# Fitting a Minibinder to Bacterial HPr

How does a small protein cover greasy side chains while also satisfying the polar groups right beside them? That is the problem posed by our target, the bacterial phosphocarrier protein HPr, where methionines and a leucine lie among histidines, basic residues and exposed backbone.

Here is the target: MSLDATFQIKNPHGLHARPGALLVAEAKKFESKITVLNLENNSEPVSAKSLMKIMTLGVKNGHKLQFTADGGDAKEALDAIGKAIDSGLGES

And here is our starting minibinder, 88 residues long: SEEEIERTVRRAERLLLRIFRRRRAAVPGGEDEEDEEAEDRDYTSLAAKGEAAALAFLRGRMSAREVRRILRPYLKESEVDEFMGIIQ

A model of the two together, with the target as the first chain:
């Protein structure tokens, strides 16, 4: 089952290493294949389970990220990622 | 100032990403999933430790020698020198 969702990054300094690592850790809880792209700069989708790839997205404060999850737990994965992002990825 | 510290830490972070992207690009036939996962784990560990070390150094809580010791397992000496050149 393939689902997508879009979330806005609220971190003042964007998705730097620490909040990025928290996002990766959340995505890794799920079996689904999860990709993410930065809608603000037409990036190619990358694995949401790889911090090095996520860091290439150039995510700044206010940027919107589109996640695509494909698997049996896809809905749970997107819900958890959305909640983590809304909670500030350790910077609220 | 905290704003200057933040800018400096972000510059150091960009250096670390550039280093690991160069390593990834330079590995002939190293595109398999196992090598990619190992490199990502090393980058993830270094990025977190490097950010913490840079902050501690800039706030006067860590010496340059201590920062180098933290970086050395992950980086060549020339790369450590580059990192230190950003935060010093």
């Amino acid at each position: 089952m393939s689902l997508d969702a879009t979330f806005q990054i609220k971190n003042p300094h964007g998705l730097h290493a620490r909040p990025g690592a928290l996002l990766v850790a959340e995505a890794k809880k799920f079996e689904s294949k999860i990709t993410v792209l930065n809608l603000e700069n037409n990036s190619e989708p990358v694995s949401a389970k790889s911090l090095m790839k996520i860091m290439t997205l150039g995510v700044k404060n206010g940027h919107k990220l589109q996640f695509t999850a494909d698997g049996g737990d896809a809905k749970e994965a997107l819900d958890a990622i959305g909640k983590a992002i809304d909670s500030g990825l350790g910077e609220s | 100032s905290e704003e200057e510290i933040e800018r400096t830490v972000r510059r150091a972070e960009r250096l670390l990403l550039r280093i690991f992207r160069r390593r990834r690009a330079a590995v002939p036939g190293g595109e398999d999933e196992e090598d990619e996962e190992a490199e990502d784990r090393d980058y993830t560990s270094l990025a977190a430790k490097g950010e913490a070390a840079a902050l501690a150094f800039l706030r006067g809580r860590m010496s340059a020698r201590e920062v180098r010791r933290i970086l050395r397992p992950y980086l060549k000496e020339s790369e450590v020198d580059e990192f230190m050149g950003i935060i010093q």

Each step makes one or more replacements in the best design so far, which we will call the template. Replacements are always in the binder, and I will flag the target's residues as we meet them. All structures and binding effects here are computed, and would need experiments to confirm them.

## The central patch and its polar borders

We begin in helix 2 with Tyr43Phe and Ala48Leu. The tyrosine lies against target Leu51, Met52 and Met55, while the alanine has no lasting partner.

The modelled interface improves greatly, and this becomes the template. Phe43 keeps the same neighbours, Leu48 reaches target Ala17, Arg18 and Ala21, and binder Leu17 picks up target Thr56. Shedding a hydroxyl in a greasy spot may help, as may filling empty space, but we cannot separate the two.

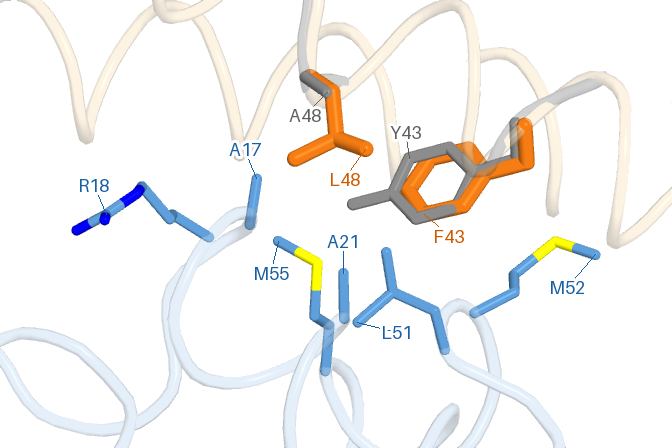
Tyr43Phe and Ala48Leu, old side chains gray and new ones orange, with target Ala17, Arg18, Ala21, Leu51, Met52 and Met55 in blue. In every panel, a dashed line is a polar contact in that particular model; some don't hold up in repeat predictions, and the text doesn't count them.

Next is Glu13Gln, in helix 1. The glutamate touches target His16, Ala17 and Met55, and hydrogen-bonds to the backbone of that alanine.

Here the modelled interface deteriorates, so the template stays. Gln13 holds on to target Met55 alone. The likely cost is the backbone hydrogen bond, which glutamine fails to make in this setting.

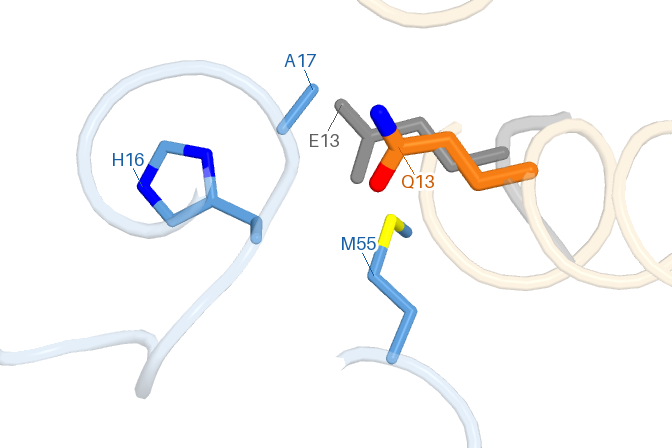
Glu13Gln beside target His16, Ala17 and Met55.

Now take Asp40His with Glu51Phe, both in helix 2. Asp40 hydrogen-bonds to target Ser50 and the backbone of target Leu51 and Met52; Glu51 bonds to target His16.

The result is a sharp deterioration of the modelled interface. His40 only grazes target Ser50 and Met52, and Phe51 rests on target Arg18. Both positions lose their hydrogen bonds, probably because bulky rings cannot reproduce the geometry of a carboxylate.

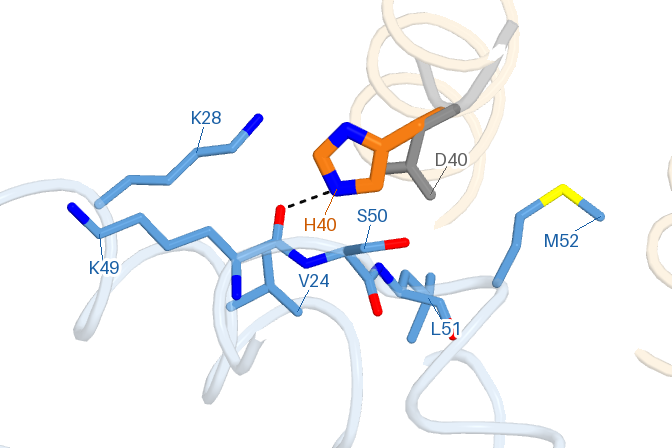
Asp40His with target Lys49, Ser50, Leu51 and Met52.

## Helix 1 and the neighbouring loops

This step combines Glu6Asp, Glu13Leu, Leu17Phe and Ala47Ser. On the target, Glu6 touches His13, Glu13 bonds to the Ala17 backbone, Leu17 covers Met52, Met55 and Thr56, and Ala47 brushes Ala17 and Leu51.

The modelled interface deteriorates badly. Asp6 loses its partner, Leu13 cannot make the hydrogen bond, and Phe17 retains only target Met55, while Ser47 sits much as alanine did. Helix 1 seems to loosen along its length, though no single replacement can be blamed.

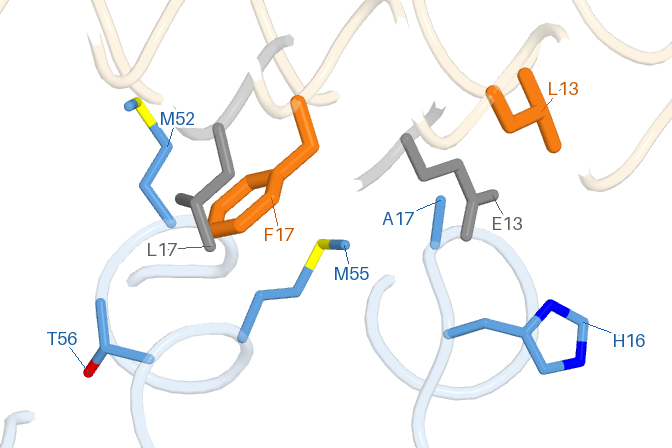
Leu17Phe and Glu13Leu facing target His16, Ala17, Met52, Met55 and Thr56.

What about Glu6Met alone? The glutamate, early in helix 1, leans on target His13.

The modelled interface improves, and we carry Met6 forward. It touches both target His13 and His16, while binder Arg10 gains a bond to the target's His13 backbone and binder Glu51 settles against target His16 and Ala17. A long, flexible, nonpolar chain plausibly suits the faces of these histidine rings.

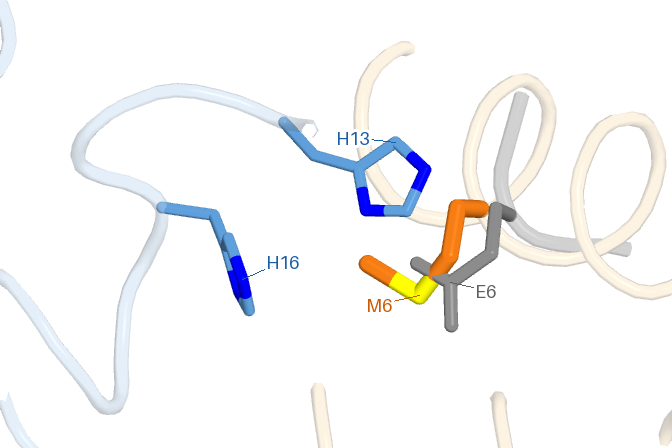
Glu6Met with target His13 and His16.

Asp32Thr takes us to a binder loop, where the aspartate makes no regular contact with HPr.

The modelled interface is essentially unchanged, and we keep the template. Threonine finds no partner either, presumably because the position is too remote.

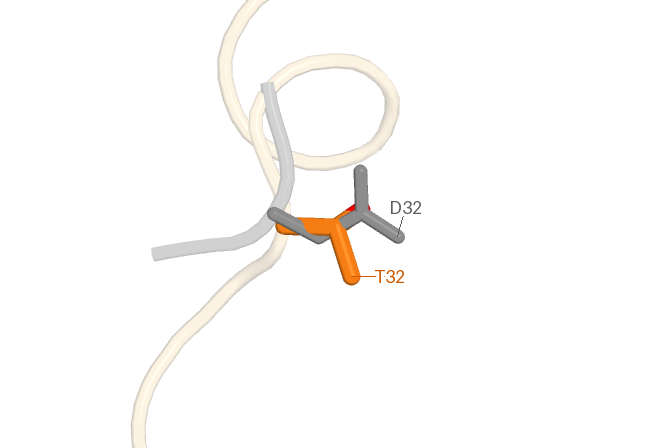
Asp32Thr, with no target residue near enough to show.

Then come Arg10Leu, Arg21Thr, Glu31Pro and Glu39Leu together. Arg10 bonds to the backbone of target His13 and lies against target His16. Arg21 skims target Thr56, Glu39 touches target Met52, and Glu31, in the loop, has no steady partner.

This set improves the modelled interface, and all four enter the template. Leu10 contacts both target histidines, and binder Glu3 gains a hydrogen bond to target His13, although Met6 lets go of target His16. Thr21 just reaches target Met52; Pro31 and Leu39 make no lasting contact. Nonpolar cover for the histidines is a plausible reason, but it is not tested alone.

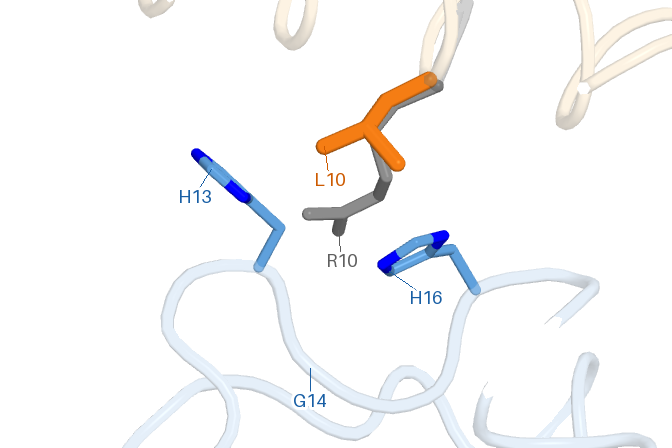
Arg10Leu beside target His13, Gly14 and His16.

## The backbone at the target's helix ends

Consider Asp40Asn. The aspartate hydrogen-bonds to target Ser50 and to the backbone of target Leu51 and Met52, where a helix begins.

The modelled interface holds steady, and the template keeps Asp40. Asparagine makes the same bonds. A helix's first turn has unpaired NH groups, and a well-placed oxygen appears to serve them here with or without a charge.

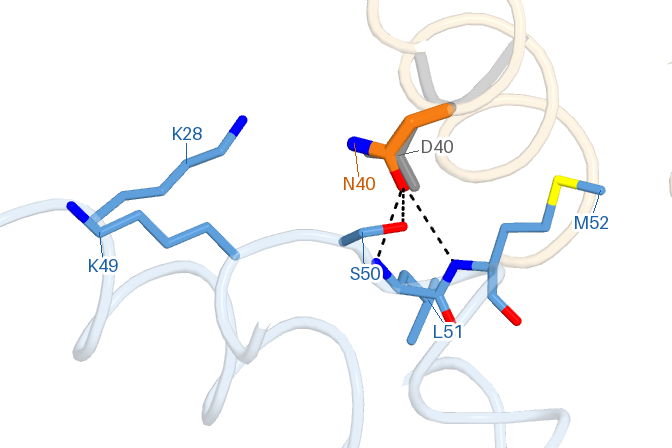
Asp40Asn near target Ser50, Leu51 and Met52.

The next step joins Glu3Tyr, Leu10Gln, Asp40Thr and Ala47Tyr. On the target, Glu3 bonds to His13, Leu10 covers both histidines, Asp40 holds the Ser50 region, and Ala47 lightly meets Ala17 and Leu51.

With these, the modelled interface deteriorates. Tyr3 and Gln10 still engage target His13, and Tyr47 spreads over target Ala17, Leu51 and Met55. But Thr40 has no stable contact, and binder Glu13 loses its backbone bond. The added packing apparently cannot pay for the missing hydrogen bonds.

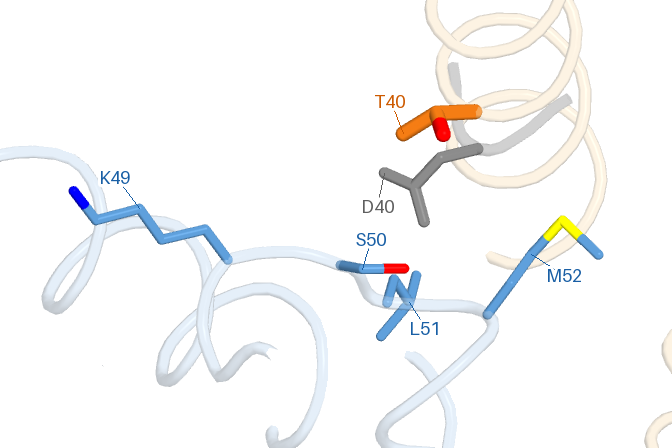
Asp40Thr alongside target Lys49, Ser50, Leu51 and Met52.

Now we have Glu13Phe, Ala38Glu, Ala47Met and Glu51Asp. Glu13 bonds to the target's Ala17 backbone, and Glu51 to its His16 and the backbone of its Ala17 and Arg18. Ala47 makes only glancing contact, and Ala38 nothing steady.

The modelled interface deteriorates severely. Phe13 lies on target His16, Asp51 scarcely reaches its former partners, Met47 meets target Ala17 and Leu51, and Glu38 stays free. The likeliest explanation is that positions 13 and 51 both stop bonding to the start of this target helix.

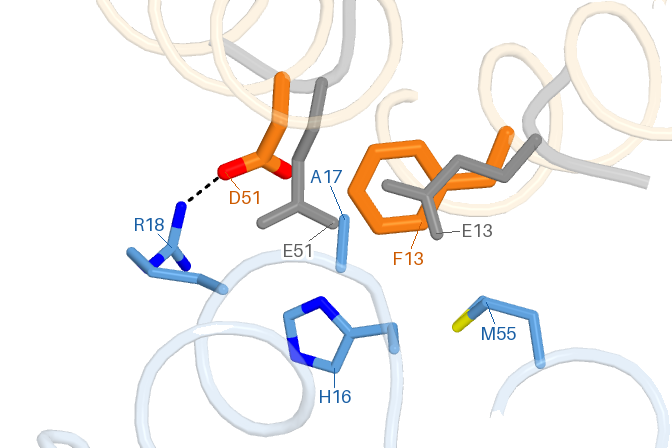
Glu51Asp and Glu13Phe around target His16, Ala17, Arg18 and Met55.

Suppose two acids become amides, with Glu13Gln and Asp40Asn. The old residues bond to target backbone, Glu13 at Ala17 and Asp40 at Leu51 and Met52.

We see no real change in the modelled interface, and the template stands. Both amides preserve the contacts. Notice that Gln13 now keeps the bond it lost in the earlier template, which suggests that the bond matters more than the charge.

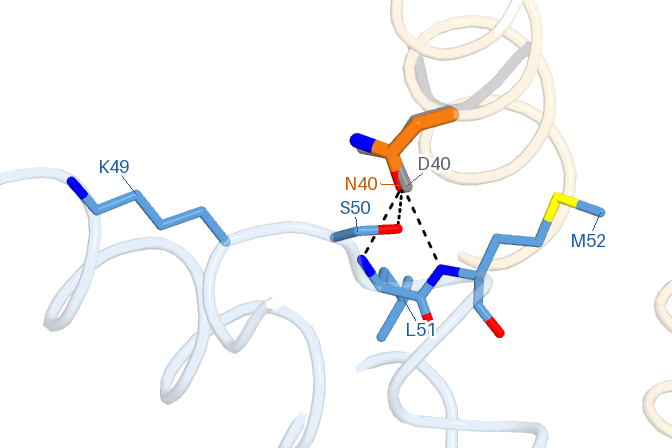
Asp40Asn with target Lys49, Ser50, Leu51 and Met52.

Glu36Asp and Glu51Asp each shorten an acid in helix 2. Glu36 grazes target Lys53, while Glu51 bonds to target His16 and the backbone of target Ala17 and Arg18.

A large deterioration of the modelled interface follows. Asp51 keeps its other bonds but misses the target's Arg18 backbone, and Asp36 falls out of contact. Binder Leu17 also loses target Thr56, and binder Arg24 loses target Met52. Since charge is conserved, reach is the probable issue, perhaps mainly at position 51.

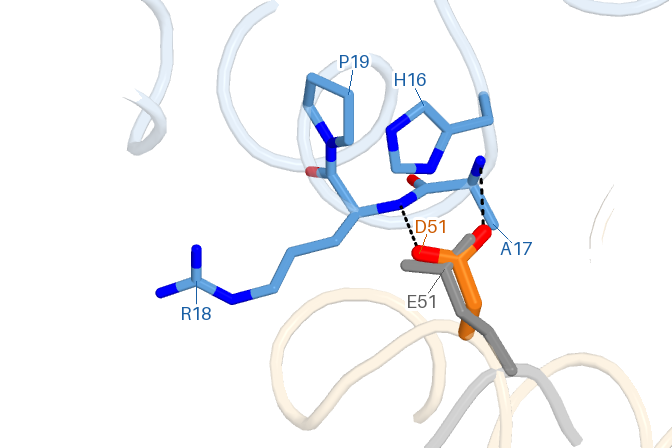
Glu51Asp next to target His16, Ala17, Arg18 and Pro19.

We return to Glu13Gln, paired with Leu55Ile. Glu13 touches target Ala17 and Met55 and makes its backbone bond; binder Leu55 has no regular partner on HPr.

The modelled interface stays level, so neither is kept. Gln13 again reproduces the glutamate's contacts and Ile55 remains uninvolved, which may be why so little changes.

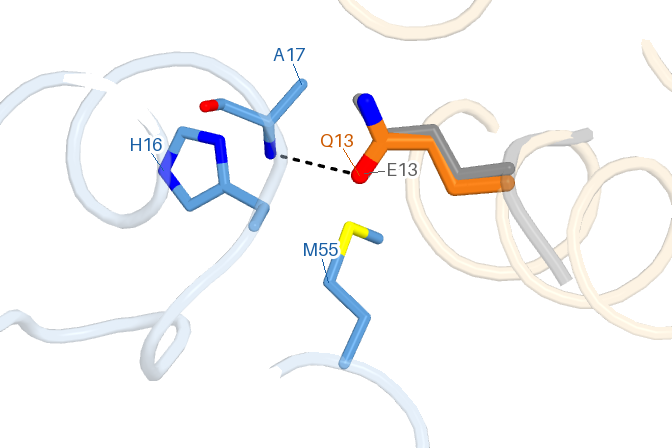
Glu13Gln with target His16, Ala17 and Met55.

## Around the target's methionines

Here the replacements are Glu36Ile and Phe43Asp. Glu36 is at the fringe, by target Lys53, and Phe43 sits on target Leu51, Met52 and Met55.

The modelled interface deteriorates steeply. Neither new residue holds a contact, and binder Asp40 loses its bond to the target's Leu51 backbone. Trading a broad ring for a small charged group probably uncovers the hydrophobic patch and unsettles its polar neighbour, though Ile36 may contribute.

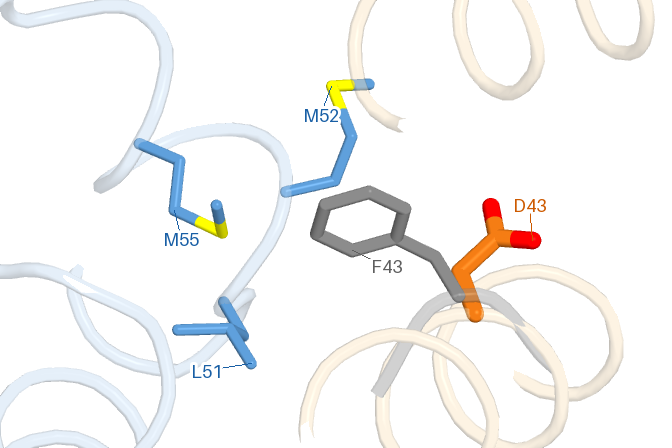
Phe43Asp facing target Leu51, Met52 and Met55.

Ala47Val enlarges a helix 2 residue that only brushes target Ala17 and Leu51.

The modelled interface comes out about the same, and alanine stays. Valine presses on target Ala17 and Met55, but binder Leu48 loses target Arg18 and binder Glu51 packs less against target His16. The gains and losses may simply cancel.

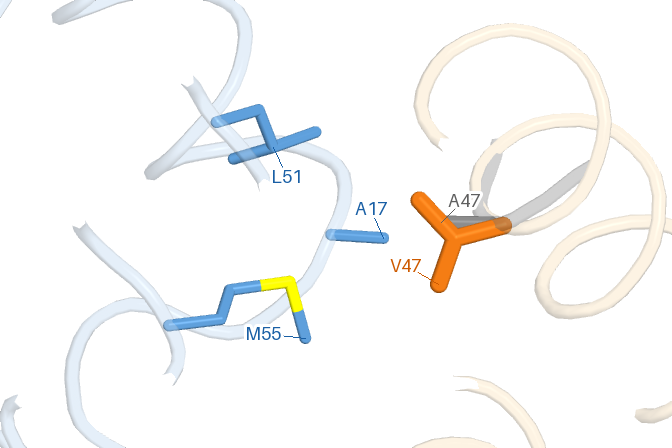
Ala47Val among target Ala17, Leu51 and Met55.

With Glu13Asp, we shorten the side chain that spans target Ala17 and Met55 and bonds to that alanine's backbone.

This leaves the modelled interface much as it was, and the template too. Asp13 packs less on target Ala17, as does binder Leu48, yet it keeps the hydrogen bond and the methionine contact. Length seems negotiable here while that bond survives.

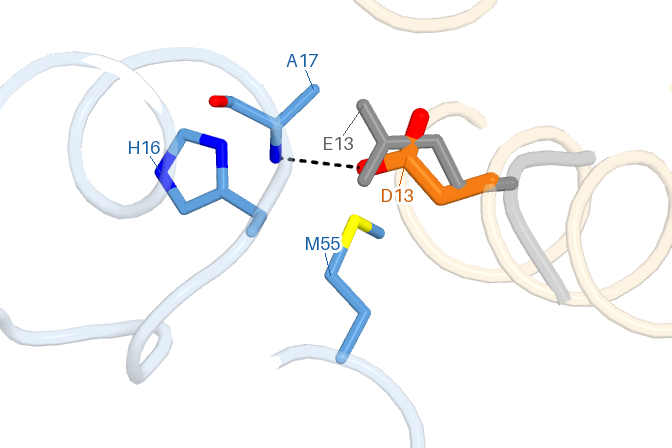
Glu13Asp near target His16, Ala17 and Met55.

Now try Glu13Arg with Ala47Ile. Both old residues meet target Ala17, the glutamate through its backbone bond and the alanine only lightly.

The modelled interface deteriorates markedly. Arg13 lies along target His16 and Met55 without the bond, and Ile47 touches target Ala17 and Met55. Binder Glu3, Leu10 and Leu48 all lose contacts. Arginine's side chain cannot accept a bond from a backbone NH, a likely cause, although crowding by isoleucine could add to it.

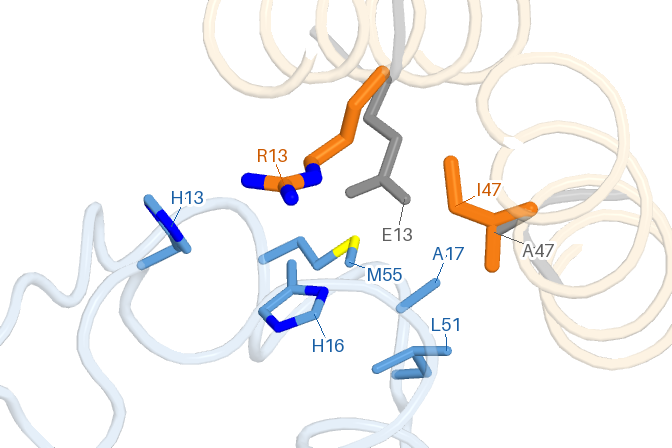
Glu13Arg and Ala47Ile with target His13, His16, Ala17, Leu51 and Met55.

Arg24Met changes a helix 1 residue that rests on target Met52, close to the like charge of target Lys53.

There is no appreciable shift in the modelled interface, so Arg24 remains. Methionine keeps the packing and removes the charge pairing. That repulsion is perhaps mild, screened by water at the rim.

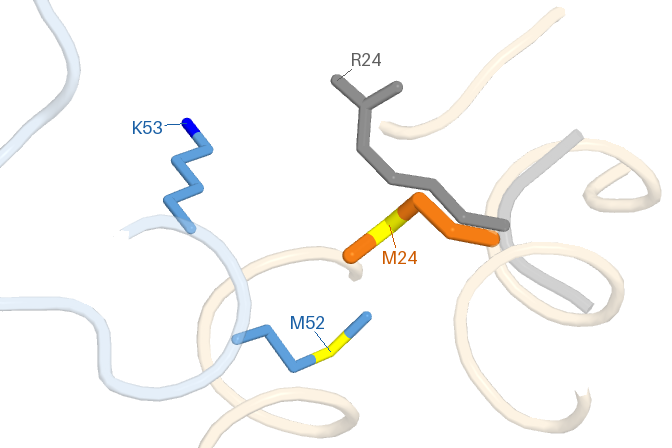
Arg24Met beside target Met52 and Lys53.

## The whole interface

The best design carries Tyr43Phe, Ala48Leu, Glu6Met, Arg10Leu, Arg21Thr, Glu31Pro and Glu39Leu. Its interface is confidently predicted, and in the model it is far better than the starting one.

Its sequence is: SEEEIMRTVLRAERLLLRIFTRRRAAVPGGPDEEDEEALDRDFTSLALKGEAAALAFLRGRMSAREVRRILRPYLKESEVDEFMGIIQ

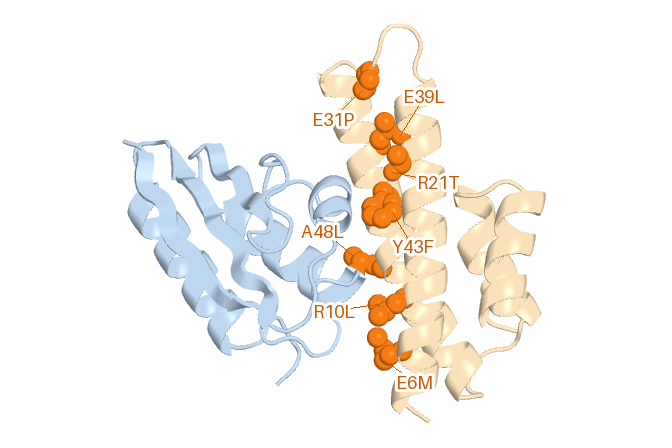
The final complex, with HPr pale blue, the binder pale orange and side chains that differ from the start as orange spheres.

So what does HPr want from a binder? The predictions favor nonpolar cover: Phe43 and Leu17 over the target's methionine patch, Leu48 against its Ala17, Arg18 and Ala21, and Met6 and Leu10 along its histidine loop. Of these, only Met6 is introduced on its own.

They also favor hydrogen-bond acceptors where the target's helices begin. Binder position 40 takes aspartate or asparagine, and position 51 appears to need the full reach of glutamate. Position 13 works with glutamate, and also with aspartate or glutamine when the backbone bond holds. Positions 24, 32 and 55 tolerate the replacements tried, and position 47 accepts valine.

The predictions disfavor designs with a charge in place of Phe43, a shortened or aromatic residue at 51, histidine or threonine at 40, or a nonpolar or basic residue at 13, though each of these comes with other replacements. Extra packing looks worthwhile only when the hydrogen bonds at those helix ends stay in place.